How does an antibody grip a helical surface where charged side chains sit right beside greasy ones? Covering nonpolar groups is generally favorable, but covering a charge strips away its water, and the binder has to offer something in return. That is the problem posed by this KfrA N-terminal DNA-binding domain-containing protein from Sphingomonas.

Target sequence: MTDGTTSPQVSPQPTTSPPPSNHRPSTIERAYQLARSGSCGSVDDVRRSLVAEGHDSVLAHLSGPTIRRALAALCKSAVETR

Starting antibody Fv: VH: QVQLVQSGAEVKKPGSSVKVSCKASGGSLRFQFVSWVRQAPGQGLEWMGWIFFFLGTANYAQKFQGRVIITADESSNTAYMELNSLKSEDTAVYYCAKPGVDDYSSDSDIDLLILAIWGQGTMVTVSS VL: DIVLTQTPLSLPVSLGDQASISCRSSQSLLDSDGDNYLHWYLQKPGQSPKLLIYKASNRFSGVPDRFSGSGSGTDFTLKISRVEAEDLGVYFCSQNLEPLHTTFGAGTKLELK

Predicted starting complex, target first:
């Protein structure tokens, strides 16, 4: 039986696994996670990864000098400790 | 207004360790950098390192690498600095300090490592 | 590391004098955002350091206007137009151009003659 009328209304979720973690990171939380990961060498790498992951309004979230300097510090720290 | 309150003075023997706490009230440290700075009697200020609470990421001044451990407990809103293998030259007042910006919004002039808010200091004395 | 050199290390004054303290950096502290990441702190006897001036010239909240900061690049100056008793203590410059590493100058002790 095909569910031709309700496909967009049902969130794709795993039904046979344990409940997922109760927290999905915001764009800002995810930016910090990416910066720490060591896979991003710069704030622009973080921005590109966020866009690739489907986050909206990434440029606006990362526009301030304070957030950009925080992310840069984390990126540099993660690269130096790889 | 965020305030930083540190644990009390400690007297330690050479070769031991000390762990100083720094608890914030009036605001969350979740997305904050907290720095540790020390000052030996009659001497200047010496930056030791920072921690970013959200992911527990710490960075240390090279002089202290291998002897200092800076940690964070987000649930208690508290940073910790542990200094190992204490020597008499580690006798100092130890400060925690943080930026004045609480959420790093784009409208703040104060940078994340400009140390606008300081704890009261913790005297650590290392003597035989 | 970026080295900050303060002069003088001791500055004897009388109350009401003008005072001037220099901080020189081994590297330019001017960032591409147009700001100089040089800051000034005062530590009064028995107290924690307190922020006075951030980004070379901006007075922090509650700081009297007799304090002013100036300079760019590698040379910076803190001026006090008329020294008051509450201004006595040790003045430190600090930089955080490289957010991974903060450094401090050695300090300038402002004290009565």

HC and LC mark the antibody's heavy and light chains, and numbering is sequential along each chain. Each mutant is built from the running best and compared with it. All structures and binding effects here come from computation, and none is measured.

Problem: HC D111 forms a salt bridge with target R69, and LC N96 makes a backbone hydrogen bond to the same arginine. What does HC D111T/LC N96K do?

Solution: Predicted binding stays about the same, so the starting design remains the running best. Neither new residue keeps a steady contact, and the salt bridge from LC E98 to target K76 goes too. New contacts may compensate: HC N59 hydrogen-bonds to target S77, and LC P99 meets target K76.

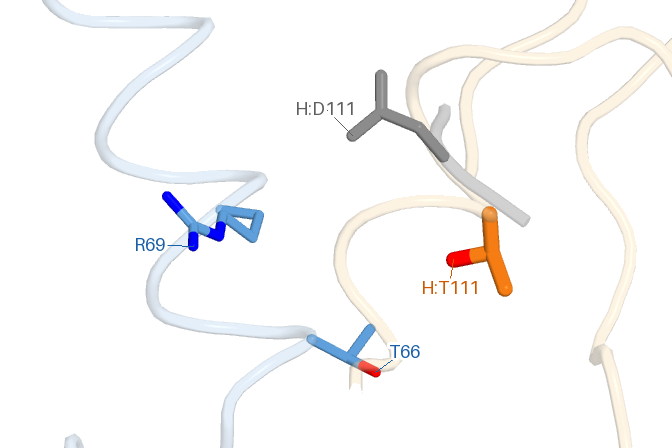
HC D111T near target T66 and R69, with the old side chain gray, the new one orange and target residues blue. Here and below, any dashes link polar atoms that lie close in one sampled model; the text counts only contacts that most of the models share.

Problem: HC F33 rests on target A70 and L74. How does HC F33G/LC N96W fare?

Solution: The pair is predicted to weaken binding greatly, and no reliable pose emerges. Glycine may leave a hollow over the nonpolar patch, or tryptophan may crowd target R69. The two effects cannot be separated.

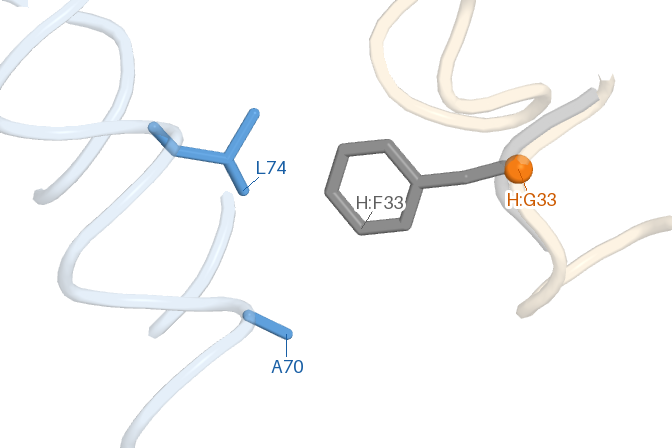
HC F33G with target A70 and L74.

Problem: HC F52 touches both target Y32 and L74. What happens with HC F52I?

Solution: Little changes in predicted binding, and the mutation is not kept. Isoleucine holds target Y32 but loses L74, while HC F33 moves over to target Y32 and LC D31 gains a salt bridge with target R69. A smaller hydrophobic residue seems acceptable here.

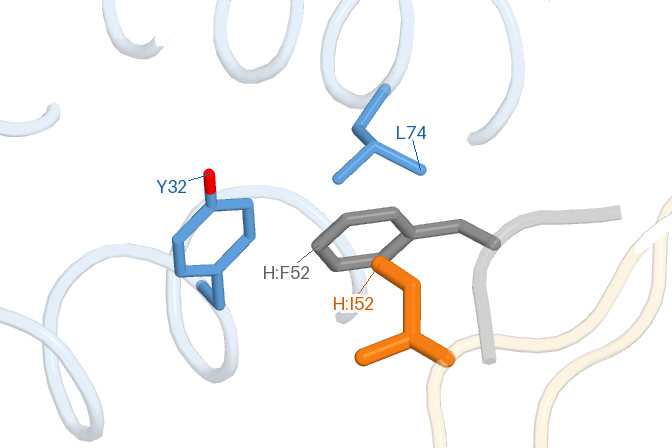
HC F52I with target Y32 and L74.

Problem: HC F54 lies against target E29 and Y32, while HC S108 only grazes target T66. What about HC F54M/S108I?

Solution: This mutant is predicted to bind about as well as the running best, which stays in place. Methionine retains only target E29. HC I108 makes a backbone hydrogen bond to target T66, but HC Y104 loses its contact there, so gains and losses plausibly cancel.

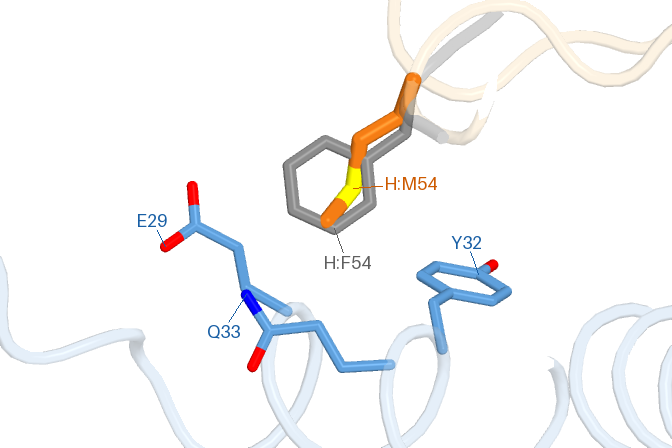
HC F54M with target E29, Y32 and Q33.

Problem: HC F52Y adds a hydroxyl to the ring that touches target Y32 and L74. What follows?

Solution: Predicted binding weakens sharply, and the complex cannot be placed with confidence. Since isoleucine is tolerated, the likely trouble is a polar tip in a snug, nonpolar spot, with too little room or no hydrogen-bond partner.

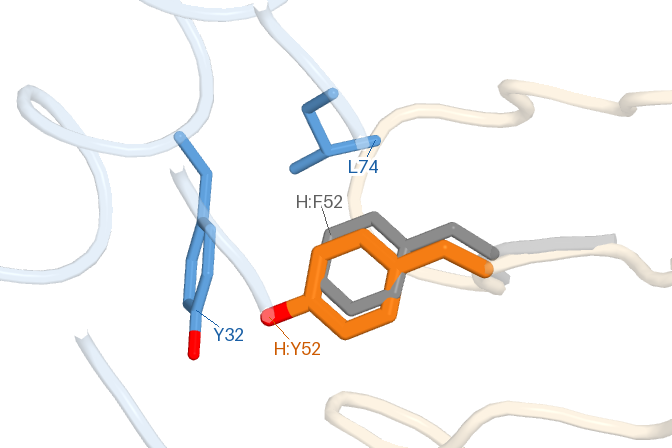
HC F52Y with target Y32 and L74.

Problem: HC Y104 leans on target T66, and LC L97 makes a backbone hydrogen bond to target R69. What is the effect of HC Y104D/LC L97S?

Solution: Together they are predicted to strengthen binding, and this mutant becomes the running best. The aspartate has no steady contact, and the serine preserves the backbone bond. Elsewhere, HC N59 hydrogen-bonds to target S77 and LC D31 pairs with target R69. Trimming two bulky side chains may let the loops settle, though neither mutation can take the credit alone.

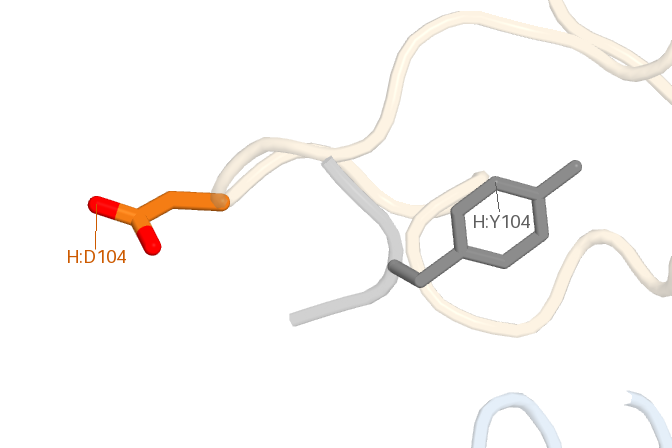
HC Y104D, with no target residue close enough to be drawn.

Problem: HC R30 forms a salt bridge with target E29. How does HC R30N compare?

Solution: It is predicted to weaken binding and is dropped. Asparagine, shorter and neutral, finds no lasting partner. With no other contact changing, the lost charge pair is the likely cause.

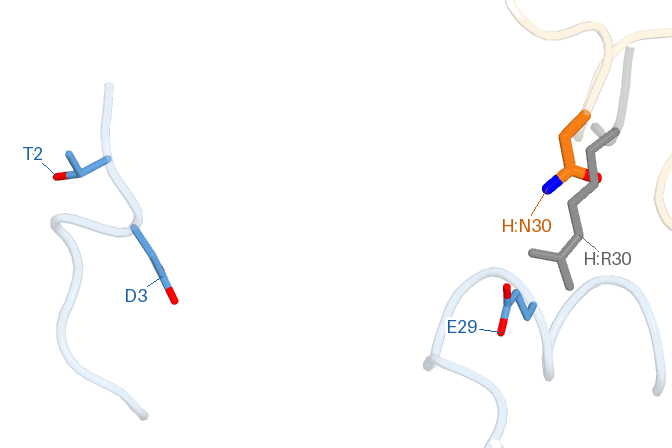
HC R30N with target T2, D3 and E29.

Problem: LC S97 holds target R69 through a backbone hydrogen bond. What does LC S97G do?

Solution: Predicted binding strengthens, and glycine joins the running best. The same bond persists, so the contacts do not explain the gain. Glycine can adopt backbone angles that other residues find costly, which might ease strain in this loop.

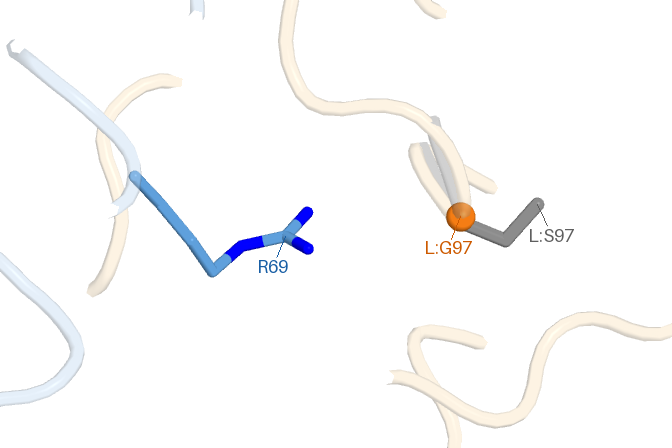
LC S97G with target R69.

Problem: HC D107 has no steady contact, and in the running best LC E98 only brushes target R69 and K76. What comes of HC D107L/LC E98D?

Solution: The mutant is predicted to weaken binding, so neither change stays. LC D98 forms a salt bridge with target K76, while the leucine finds no partner. However, HC W50 comes off target L74 and S77, and HC N59 loses its bond to target S77. Those losses may outweigh the new charge pair.

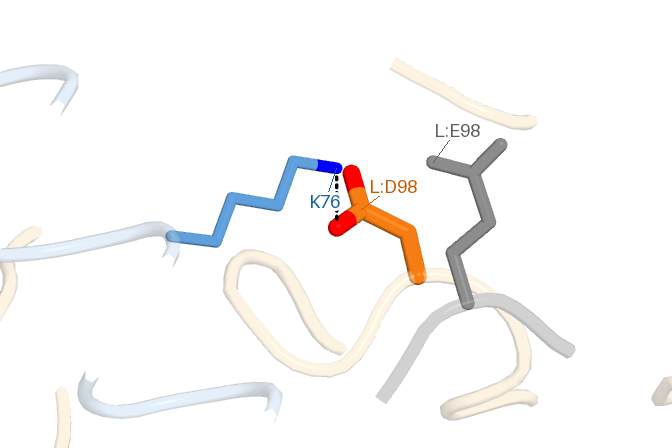
LC E98D with target K76.

Problem: LC L100 sits against target A73, K76 and S77, while LC H101 has no regular contact. How does LC L100I/H101R fare?

Solution: The pair is predicted to strengthen binding, giving a new running best. Isoleucine covers the same three residues, and arginine reaches target E80 to form a salt bridge. That bridge is a tempting explanation, but the branching at LC 100 has changed as well.

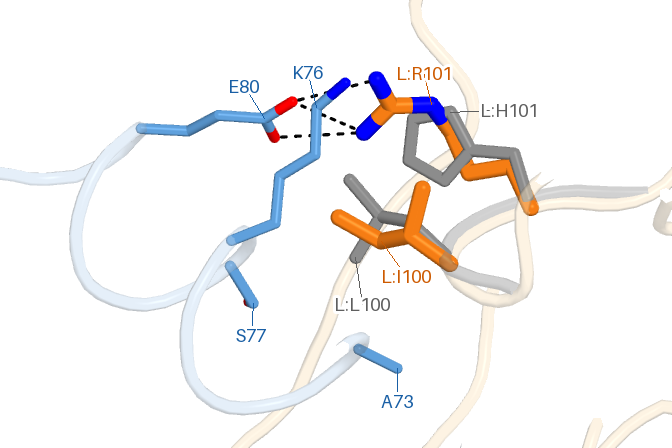
LC L100I/H101R with target A73, K76, S77 and E80.

Problem: LC Y37 lies against target R69, which also takes a backbone hydrogen bond from LC G97. What happens with LC Y37D/G97E?

Solution: Binding is predicted to weaken, and the running best stands. The aspartate hardly reaches target R69, and the glutamate has no steady contact. LC D33 gains a salt bridge with target R69, but LC D31 loses one with target R68. Extra negative charge seems a poor substitute for the ring and the backbone bond.

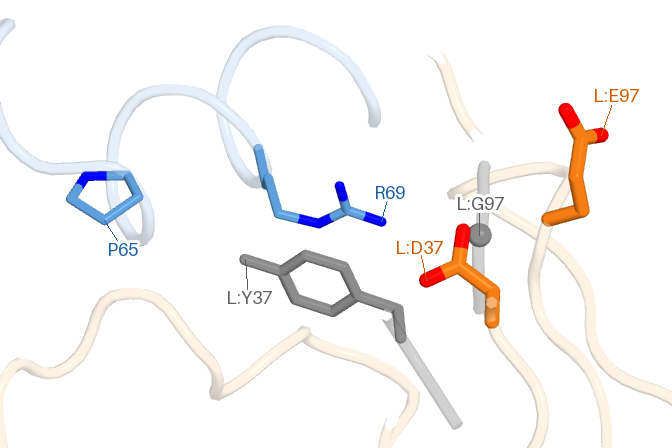
LC Y37D/G97E with target P65 and R69.

Problem: HC W50 covers target L74 and S77, while HC D107 has no steady partner. What about HC W50F/D107R?

Solution: A large loss of predicted binding rules this mutant out. Phenylalanine only skims target A73 and S77, and the arginine finds no partner, although HC N59 gains a hydrogen bond to target E80. The smaller ring may underfill the site, and added positive charge may sit badly near this basic helix.

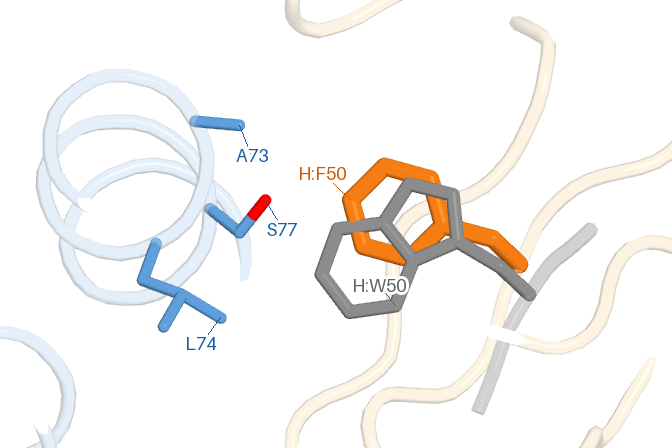
HC W50F with target A73, L74 and S77.

Problem: LC Y37 contacts target R69, and LC I100 contacts target A73, K76 and S77. What is the effect of LC Y37R/I100P?

Solution: This combination is predicted to weaken binding severely and is set aside. The new arginine lies against target R69, bringing like charges together. Proline trades target A73 for E80, and LC G97 loses its backbone bond to target R69. Repulsion and a reshaped loop could both contribute.

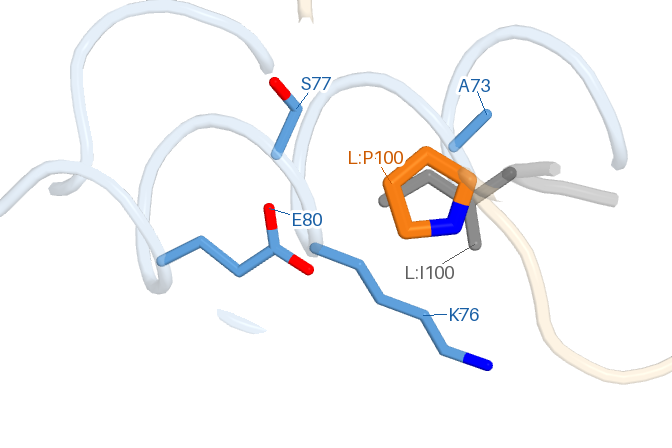
LC I100P with target A73, K76, S77 and E80.

Problem: LC P99 rests on target R69, and HC D107 remains without a steady contact. How does HC D107N/LC P99W compare?

Solution: Predicted binding is weaker, so the running best is unchanged. Tryptophan spreads across target R69, A72 and K76, while asparagine grazes target P65. The pose shifts, and LC D31 loses its salt bridges to target R68 and R69, perhaps because the large ring displaces the antibody. Every mutant that removes the charge at HC 107 also does worse, though that change is never tested alone.

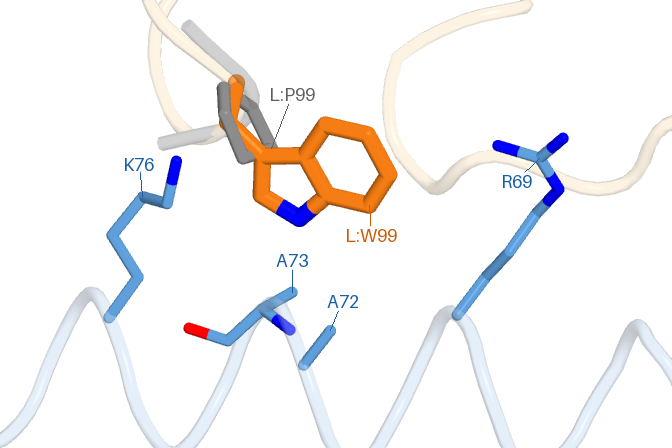
LC P99W with target R69, A72, A73 and K76.

Problem: HC F31 lies on target E29 and Y32. HC L55 touches target Q33 and R36, with a backbone hydrogen bond to the latter. What does HC F31S/L55P do?

Solution: These mutations are predicted to weaken binding and are not retained. Serine scarcely reaches target E29, proline makes no steady contact, and HC F54 slips off target Y32. The likely cost is thinner coverage of this helix.

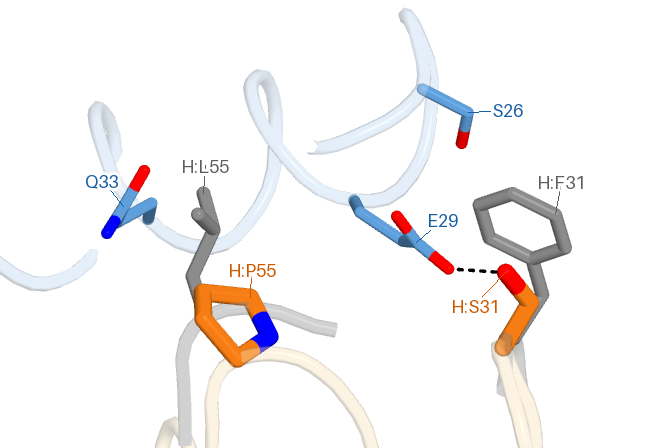
HC F31S/L55P with target S26, E29 and Q33.

Problem: LC I100 sits on target A73, K76 and S77. What happens when LC I100L restores the original leucine while LC R101 stays?

Solution: The reversal is predicted to weaken binding greatly, so isoleucine remains. Like the proline mutant, this one trades target A73 for E80 and loses the salt bridge from LC D31 to target R68. Leucine does reach target A73 when its neighbor is histidine, so isoleucine's shape seems to matter specifically alongside LC R101. The arginine alone does not account for the earlier gain.

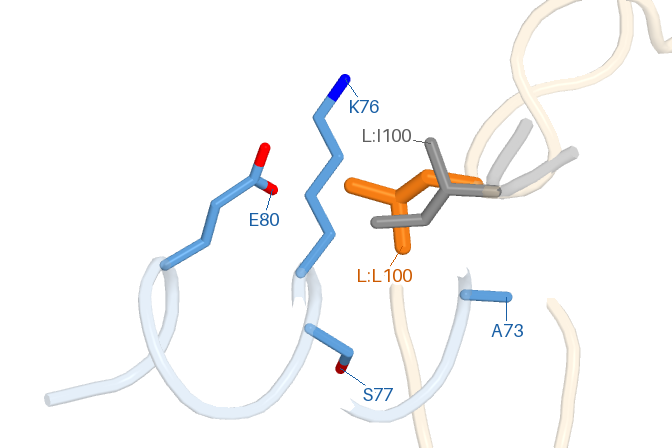
LC I100L with target A73, K76, S77 and E80.

The overall best design carries HC Y104D and LC L97G/L100I/H101R. It is predicted to bind far more strongly than the start, with a confidently modelled interface.

Final sequence: VH: QVQLVQSGAEVKKPGSSVKVSCKASGGSLRFQFVSWVRQAPGQGLEWMGWIFFFLGTANYAQKFQGRVIITADESSNTAYMELNSLKSEDTAVYYCAKPGVDDDSSDSDIDLLILAIWGQGTMVTVSS VL: DIVLTQTPLSLPVSLGDQASISCRSSQSLLDSDGDNYLHWYLQKPGQSPKLLIYKASNRFSGVPDRFSGSGSGTDFTLKISRVEAEDLGVYFCSQNGEPIRTTFGAGTKLELK

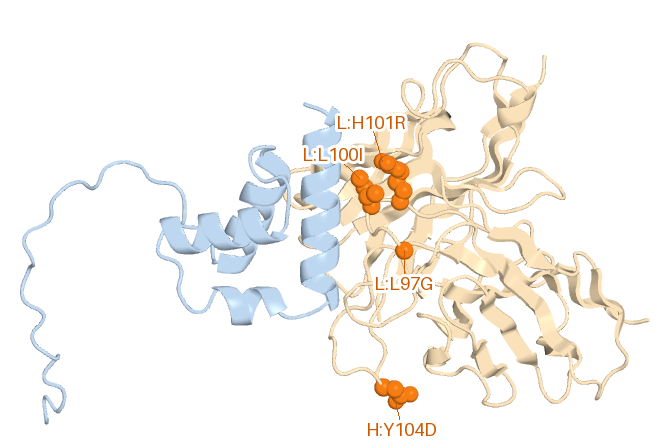
The final complex, with the target pale blue, the antibody pale orange and side chains that differ from the start as orange spheres.

So what does this target want? The predictions favor a hydrophobic cover over target Y32, A70 and L74, supplied by HC F31, F33, W50, F52 and F54, with HC L55 alongside at target Q33 and R36. HC 52 accepts phenylalanine or isoleucine, but not tyrosine.

Around that cover, they favor matched charges: HC R30 for target E29, LC R101 for target E80, LC E98 for target K76, and LC D31, LC D33 and HC D111 for target R68 and R69. Only HC R30 is tested alone, and HC D111 appears replaceable in the starting design. Target R69 also takes the ring of LC Y37 and backbone bonds at LC 96 and 97, where glycine is the preferred residue at 97. Next to LC R101, isoleucine at LC 100 is strongly favored for covering target A73, K76 and S77.

The predictions argue against neutralizing HC R30 and, on the weaker evidence of paired mutations, against placing positive charge beside target R69, adding bulk at LC 99, or shrinking HC F31, F33 and W50. A new contact is worth little if the surrounding ones are lost to make it.